Reading a nanobody interface with methyltransferase H

The starting design is a 121-residue nanobody modelled against ribosomal RNA large subunit methyltransferase H from an Acidobacteriota bacterium. Residues are numbered sequentially along each chain, without an antibody numbering scheme.

Target sequence: MKLRVLWIAPKSRSKEPAYDALTREYASRISKYQSIEASDLHNESSLLKLLEQSAGRTKPLLVLLDNRGKDITSEQFADFIESQHSADVQQLIFAIGPADGFSDAARRAASRILSFGKMTLPHELARVVLLEQIYRAFTIIRKHPYHCGHSSISRGLISPK

Starting design: QVQLQESGGGLVQAGGSLRLSCAASRSFSGLIMMNWYRQPPGMQRELVATILSGDSTAYADSVKGRFTISRDRARNTVYLQMNSLKPEDTGVYYCNAIVGISGSIRVPEYWGQGTQVTVSS

Computed backbone of the complex, before any changes:
């Protein structure tokens, strides 16, 4: 399974390269567990075209981050990610929209709509928060293996408490 | 509840230095990041510096090389060392913390009240 974290930005070039480094740091931590890409898109239409280009192949599973989405526990989020891996999902996409949120068309195309709460963060930080939550999910998965009866033994990481 | 308290602001001449402090009332078990923002007179609040829970840092281009964010975990305090200050650095400086909680994927934010920095020419 390949993870993709995408955010809608009007420009493909960041004016704050140091904040791109924070994004890469969490992406690097996640990459030890799962193949991941983190990048911007110019607009929502580019996201929808990405979904259309997979026609005749296994569709990517799209998760939108939107204030109108569901609130779930960190354990439920970890179970969600692990379930997609077990279901042989080829691509799992997390998309962060612009400040105004996603259109109804994007919401209809989504498999899940989740909320990380009402965030007033600049998009440079919002993507870092998402990546931290994904990283946390992997630390939960590794601490609580759901098959073979394994204990909470740390396999290189300790879940945050 | 966690409270953030900024201190160390004041009046300083251009080229001078100040060290801002942001003391948390207790440690954060789920800290993701701490941020410094500033609000120049008549302008919108802008992000200045970030420190992650793992101590990686990032800075706005306007302050890079002049400002340093650092953390004292034992004192639950984050610092902003501001060197080579310019009149453009004048504004109210705010501390911000982003904290994850185990019962929800929602991430609460905490804000300090701000501290005034005035750089005279």

The nanobody sits on two regions. Its CDR2 lies against the target helix carrying Ala18, Tyr19, Leu22, Glu25 and Tyr26, while CDR1 and the framework reach target Pro122, Leu125, Val128 and Glu132. Its CDR3 extends along the target, with binder Ile105 and Val107 making backbone hydrogen bonds to target Ile72 and Phe116, respectively.

Every structure and outcome here is a computational prediction, and none comes from an assay. Each candidate is built on the running best, initially the starting design.

The first candidate is L52Y/A58V, which one would expect to bind much more weakly than the running best. In CDR2, Leu52 packs against target Leu22 and Tyr26, and Ala58 against target Ala18, Tyr19 and Leu22. The variant has no reliable pose. Both substitutions add bulk against one helix, so crowding is plausible, though neither can be singled out.

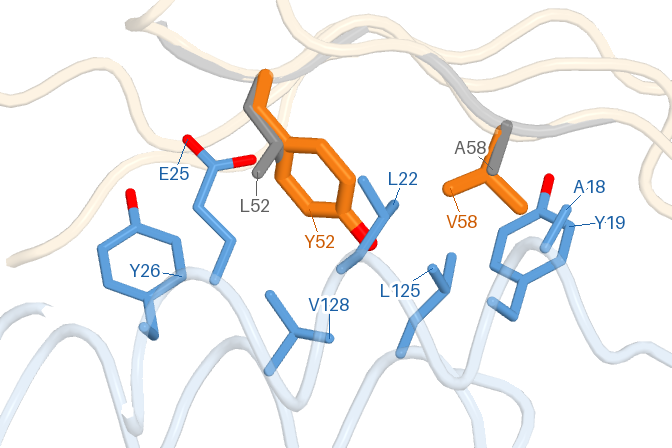
L52Y/A58V laid onto the earlier pose near target Tyr19, Leu22 and Tyr26, with old side chains gray, new ones orange and target residues blue. Each close-up shows one of several predicted models, with close polar atoms joined by dashes; a bond that most other predictions lack is treated as absent in the text.

Versus the running best, N35F is probably a far weaker binder. Asn35 in CDR1 only grazes target Leu125, whereas phenylalanine packs against it. However, the pose shifts: binder Met33 and Leu47 lose that same leucine, and binder Tyr37 trades target Pro122 for Tyr19. The ring seems to gain its contact by displacing its neighbours.

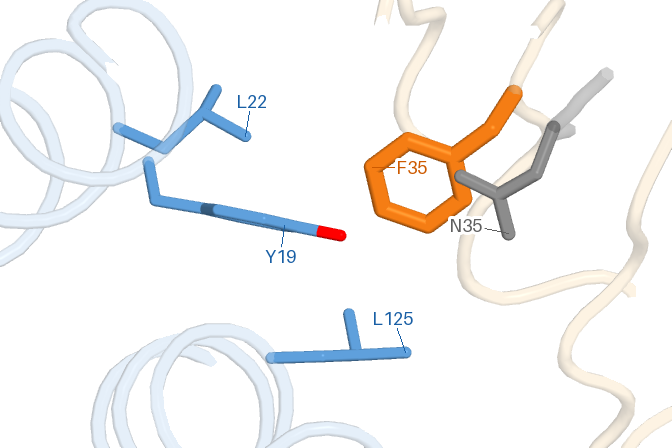
N35F with target Tyr19, Leu22 and Leu125.

S29Q/T50L/L52G/E109I is thought to leave the nanobody much less able to bind, and no dependable pose emerges. Ser29 in CDR1 has no steady contact to lose. But leucine cannot supply Thr50's hydroxyl beside target Tyr19, glycine removes Leu52's packing, and isoleucine cannot reproduce the hydrogen bond from Glu109 in CDR3 to target Thr120. Any of these could matter.

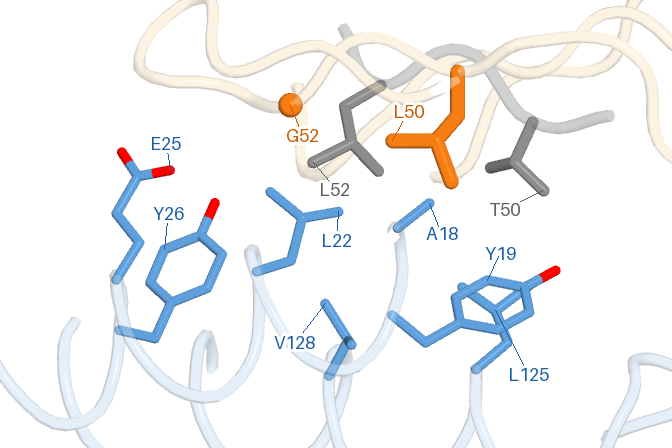
T50L/L52G with target Tyr19, Leu22 and Tyr26.

One would expect R106H to bind much more weakly than the running best. Arg106 in CDR3 forms a salt bridge with target Asp71 and packs against target Phe116 and Gly117. Histidine keeps the packing and offers Asp71 a hydrogen bond instead. Nearby, binder Ile105 loses target Leu114 and binder Val107 gains target Gln133. These modest changes do not explain so large a drop.

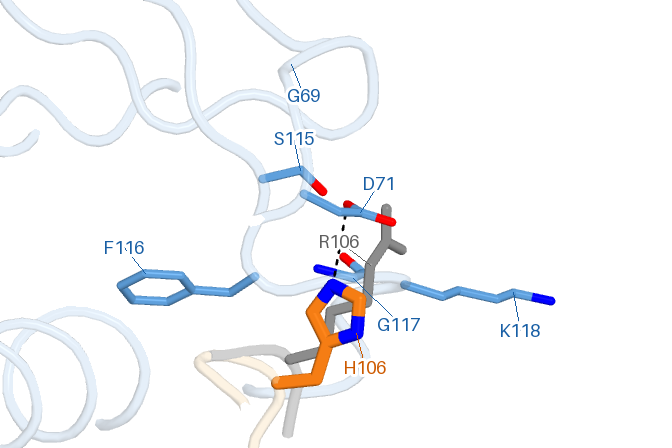
R106H with target Asp71, Phe116 and Gly117.

Against the running best, A58V/I101T is probably much the weaker binder. Ile101 in CDR3 only brushes target Ser74, while Ala58 is closely packed against the helix. Valine at 58 now appears in two variants that cannot be placed reliably, which suggests that its branched side chain lacks room, although it is never tested alone.

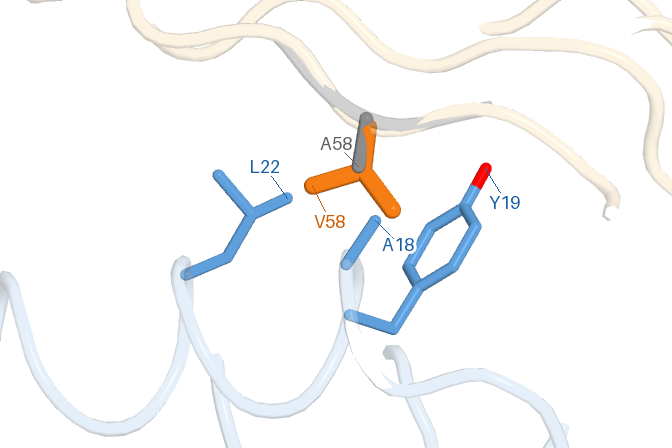
A58V laid onto the earlier pose beside target Ala18, Tyr19 and Leu22.

S56V/S104A is predicted to leave the nanobody far less able to bind. Ser56 in CDR2 hydrogen-bonds to target Glu25, and Ser104 in CDR3 to target Asp71. Hydroxyls suit these carboxylates, and both replacements lack one. No convincing pose remains, perhaps because both regions lose a polar anchor at once.

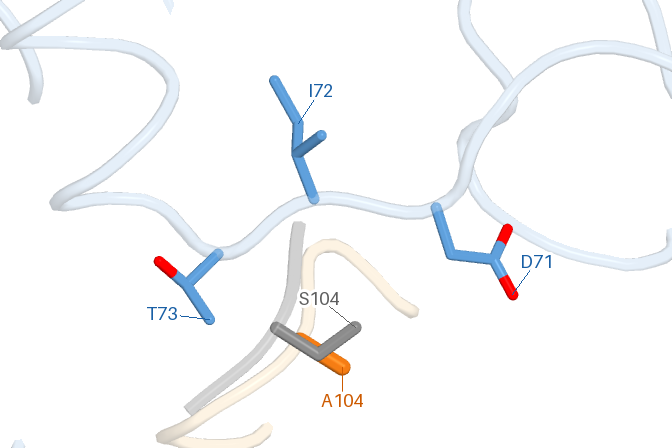
S104A with target Asp71, Ile72 and Thr73.

One would expect T50G/R106S to bind far more weakly than the running best, and its pose is unresolved. Glycine strips away the Thr50 side chain that lies against target Tyr19 and Leu22, while serine removes the charge facing target Asp71. This candidate alone cannot separate the two effects.

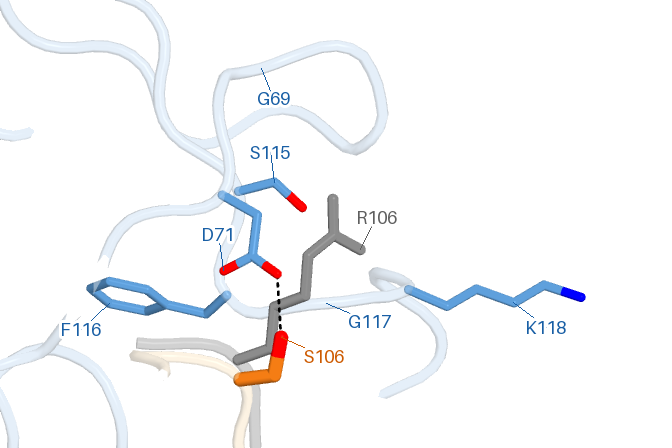
R106S with target Asp71, Phe116 and Gly117.

Versus the running best, S56N/T57G/G103N/S104Y is probably a much weaker binder. In CDR2, the hydrogen bond to target Glu25 and a light touch on target Leu22 disappear. In CDR3, Asn103 and Tyr104 make backbone hydrogen bonds with target Ser74, and the tyrosine packs on target Thr73, but position 104 loses target Asp71. The pose shifts, and the new contacts apparently fail to compensate.

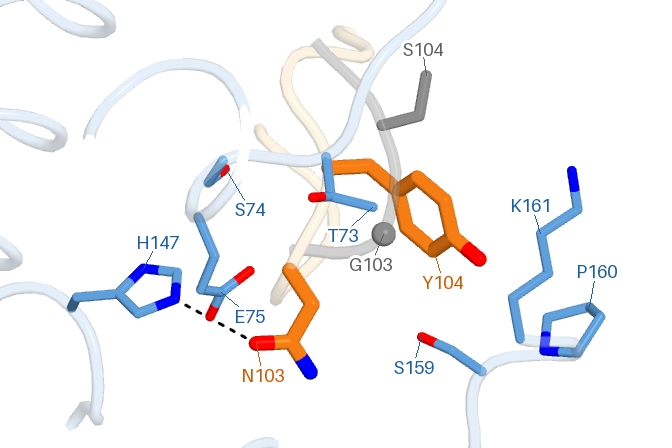
G103N/S104Y near target Thr73, Ser74 and Glu75, with the old binder laid onto the new pose.

Y59W is thought to leave the nanobody better able to bind. Tyr59 in CDR2 only skims target Ala18 and Tyr19, whereas the larger tryptophan packs against Ala18. Framework Asp61 also gains a backbone hydrogen bond with target Glu16. The broader ring plausibly extends the edge of the interface. This variant becomes the running best.

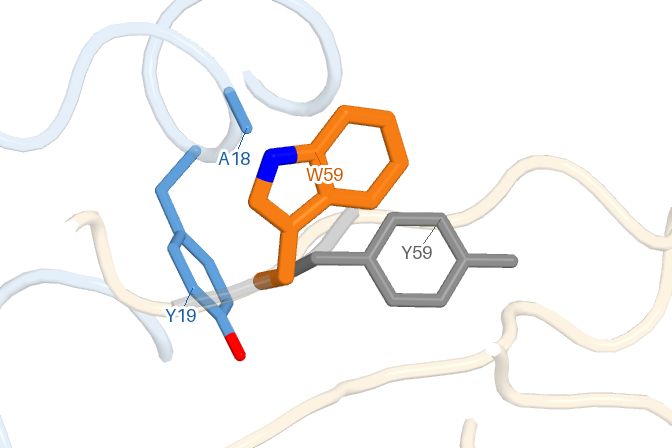
Y59W with target Ala18 and Tyr19.

One would expect L52M/A58Y to bind much more weakly than the running best. No trustworthy pose is found. Methionine keeps position 52 hydrophobic and flexible, but tyrosine puts a whole ring where a methyl group meets target Ala18, Tyr19 and Leu22. Crowding at 58 is the likelier explanation.

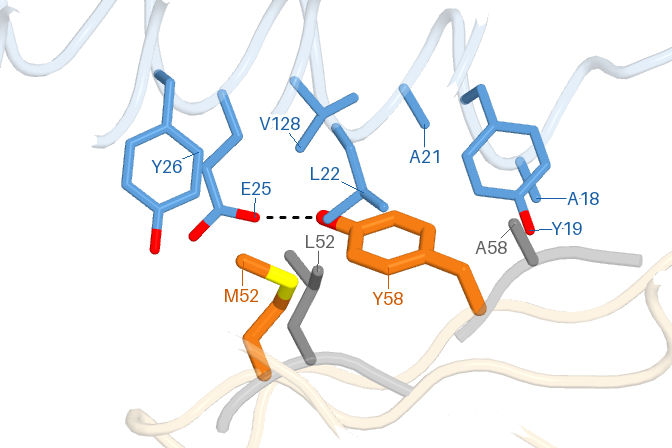
L52M/A58Y with target Ala18, Tyr19, Leu22 and Tyr26.

Versus the running best, I32R/L52N/P108L/E109P is probably the weaker binder. Arg32 in CDR1 turns packing on target Glu132 into a salt bridge, but also approaches the like charge of target Arg136. Asn52 hydrogen-bonds to target Tyr26 while losing Leu22. In CDR3, Leu108 has no steady contact, and position 109 moves from target Met119 to Leu121. The pose shifts and binder Thr50 loses its hydrogen bonds with target Tyr19, so the new polar contacts come at a price.

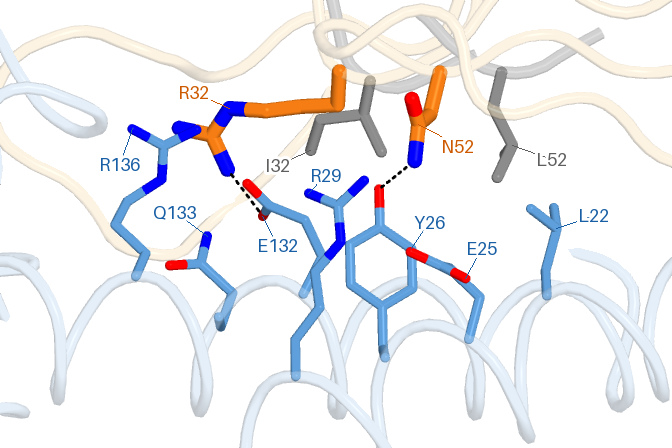
I32R/L52N with target Leu22, Tyr26, Glu132 and Arg136.

R106S alone is thought to leave the nanobody about as able to bind as before, and the running best stays. Serine gives up arginine's packing and salt bridge but hydrogen-bonds to target Asp71. The charge therefore seems dispensable, so its loss is unlikely to explain R106H. Suspicion in T50G/R106S now falls on T50G, although that candidate lacked Trp59.

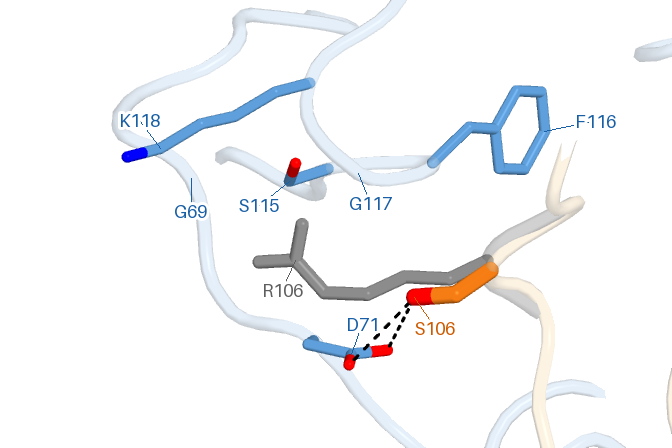
R106S with target Asp71, Phe116 and Gly117.

One would expect T50I/S53G/T57S/I105V to bind far more weakly than the running best, with no well-defined pose. Binder Ser53 and Thr57 only graze the helix, while valine shortens binder Ile105 beside target Ile72, Phe77 and Leu114. Isoleucine keeps Thr50's branching but lacks its hydroxyl for target Tyr19. All three replacements of Thr50 accompany a lost pose, though always alongside other substitutions.

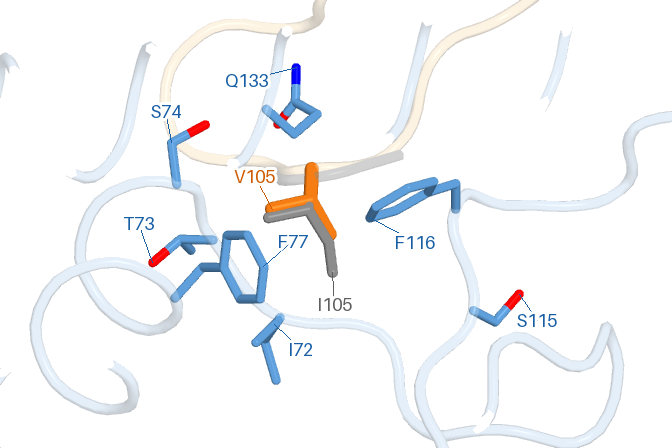
I105V with target Ile72, Phe77 and Phe116.

Versus the running best, L52M/G103D/R106S/E109Q is probably the stronger binder. Met52 keeps target Leu22 and Tyr26 and also reaches Val128, bridging two helices. Ser106 hydrogen-bonds to target Asp71, Asp103 merely brushes target Thr73, and Gln109 loosens the contact with target Met119. Binder Ile101 gains a backbone hydrogen bond with target Ser74, while binder Thr50 and Ile98 lose some packing. Methionine's reach is an attractive explanation, but it is not isolated. All four substitutions are carried forward.

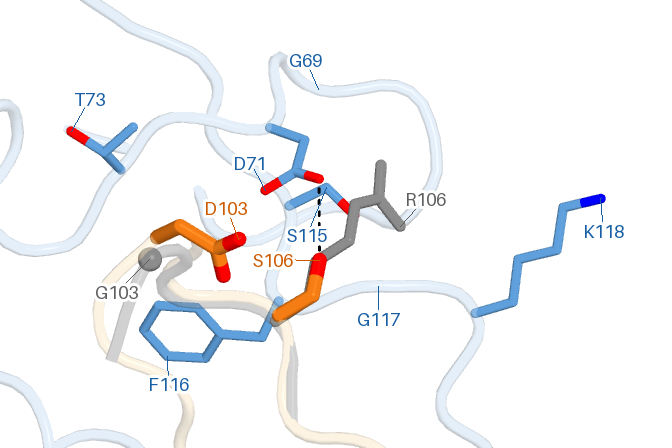
G103D/R106S with target Asp71, Thr73 and Phe116.

A58G is predicted to leave the nanobody much less able to bind. Without the methyl group, packing against target Ala18, Tyr19 and Leu22 fades to faint contact, and the backbone hydrogen bonds to target Glu16 and Ser74 disappear. Glycine may also loosen CDR2. Together with the valine and tyrosine variants, this suggests a space sized for alanine.

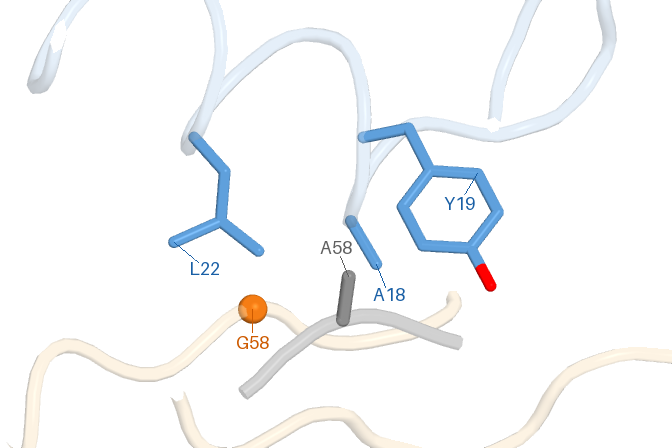
A58G with target Ala18, Tyr19 and Leu22.

One would expect I98V/P108G to bind more tightly than the running best. Both sit in CDR3, and their own contacts do not explain the gain: position 98 still grazes target Leu121 and Val129, and 108 still has no steady partner. Elsewhere, binder Asp103 takes over from Ile101 in bonding to target Ser74, and binder Ser106 packs on target Phe116 and hydrogen-bonds to the Gly117 backbone. A less constrained loop may settle more closely. This variant becomes the running best.

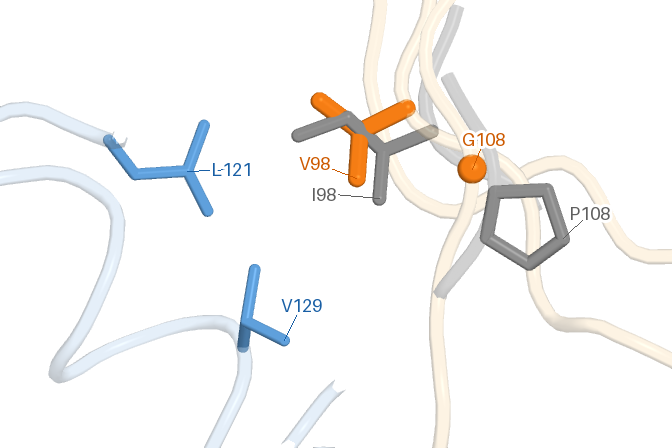
I98V/P108G with target Leu121 and Val129.

Versus the running best, I105V is probably an equally good binder, and it is not adopted. Valine loses target Leu114 but keeps the backbone hydrogen bond with Ile72 and the packing on Ile72, Phe77 and Phe116. Binder Ser104 gains a bond to the target Ile72 backbone. This tolerance hints that the CDR2 substitutions were the trouble in T50I/S53G/T57S/I105V, though the backgrounds differ.

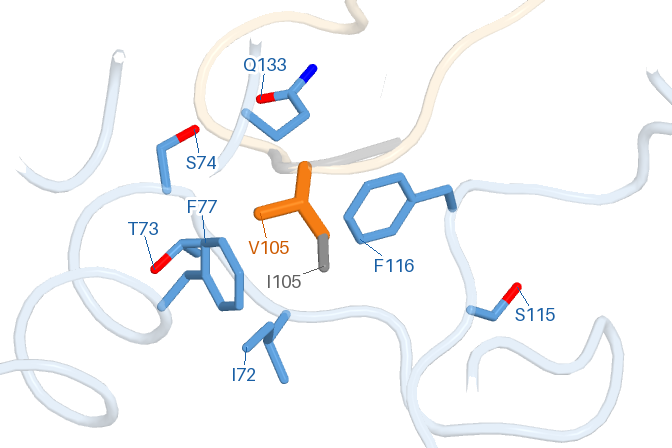
I105V with target Ile72, Phe77 and Phe116.

S56F/S104K is thought to leave the nanobody less able to bind. Phe56 packs against target Leu22 and Glu25, and Lys104 against target Asp71, Ile72 and Thr73, but the serines' hydrogen bonds are gone. Lysine forms no salt bridge despite the nearby aspartate. Binder Tyr37 and Leu47 also lose target Pro122 and Leu125, respectively. Extra packing seems a poor trade for well-placed hydroxyls.

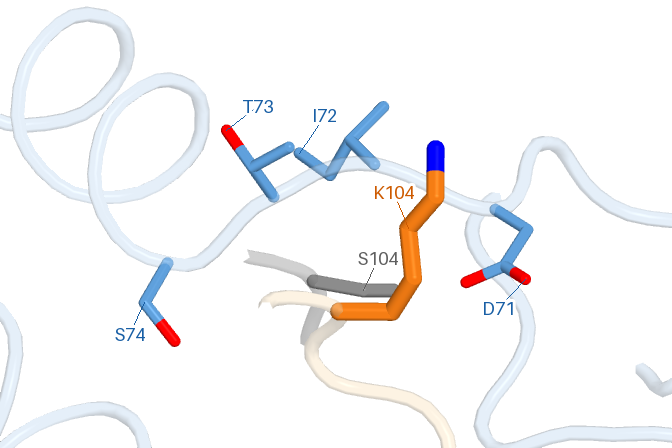
S104K with target Asp71, Ile72, Thr73 and Ser74.

The best design overall therefore carries L52M/Y59W/I98V/G103D/R106S/P108G/E109Q. It is predicted to bind far better than the starting design, with a confidently modelled interface.

Final design: QVQLQESGGGLVQAGGSLRLSCAASRSFSGLIMMNWYRQPPGMQRELVATIMSGDSTAWADSVKGRFTISRDRARNTVYLQMNSLKPEDTGVYYCNAVVGISDSISVGQYWGQGTQVTVSS

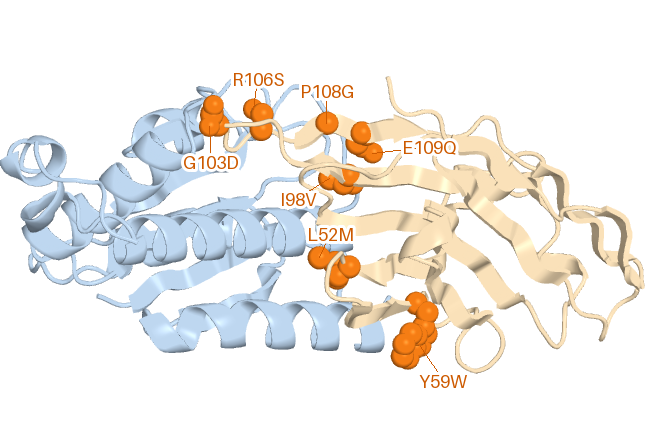
The whole final complex, with the target pale blue, the binder pale orange and side chains that differ from the start as orange spheres.

Against the target helix from Ala18 to Tyr26, the predictions favor a precisely fitted CDR2: threonine at 50 to hydrogen-bond with target Tyr19, a hydrophobic chain such as methionine at 52, alanine at 58 and tryptophan at 59. Binder Met33, Tyr37 and Leu47 cover the adjoining target patch of Pro122, Leu125 and Val128, though they were never varied.

Along CDR3, they favor backbone pairing with target Ile72, Ser74 and Phe116, with isoleucine or valine at 105 against target Phe77. Serines at binder 56, 104 and 106 suit target Glu25 and Asp71, although 56 and 104 were only changed together. Valine at 98 and glycine at 108 are favored as a pair.

The predictions argue against phenylalanine at binder position 35, histidine at 106, shrinking or enlarging Ala58, and giving up the hydroxyls at 50, 56 and 104. An added ring or salt bridge appears to be of little use when it unseats the contacts around it.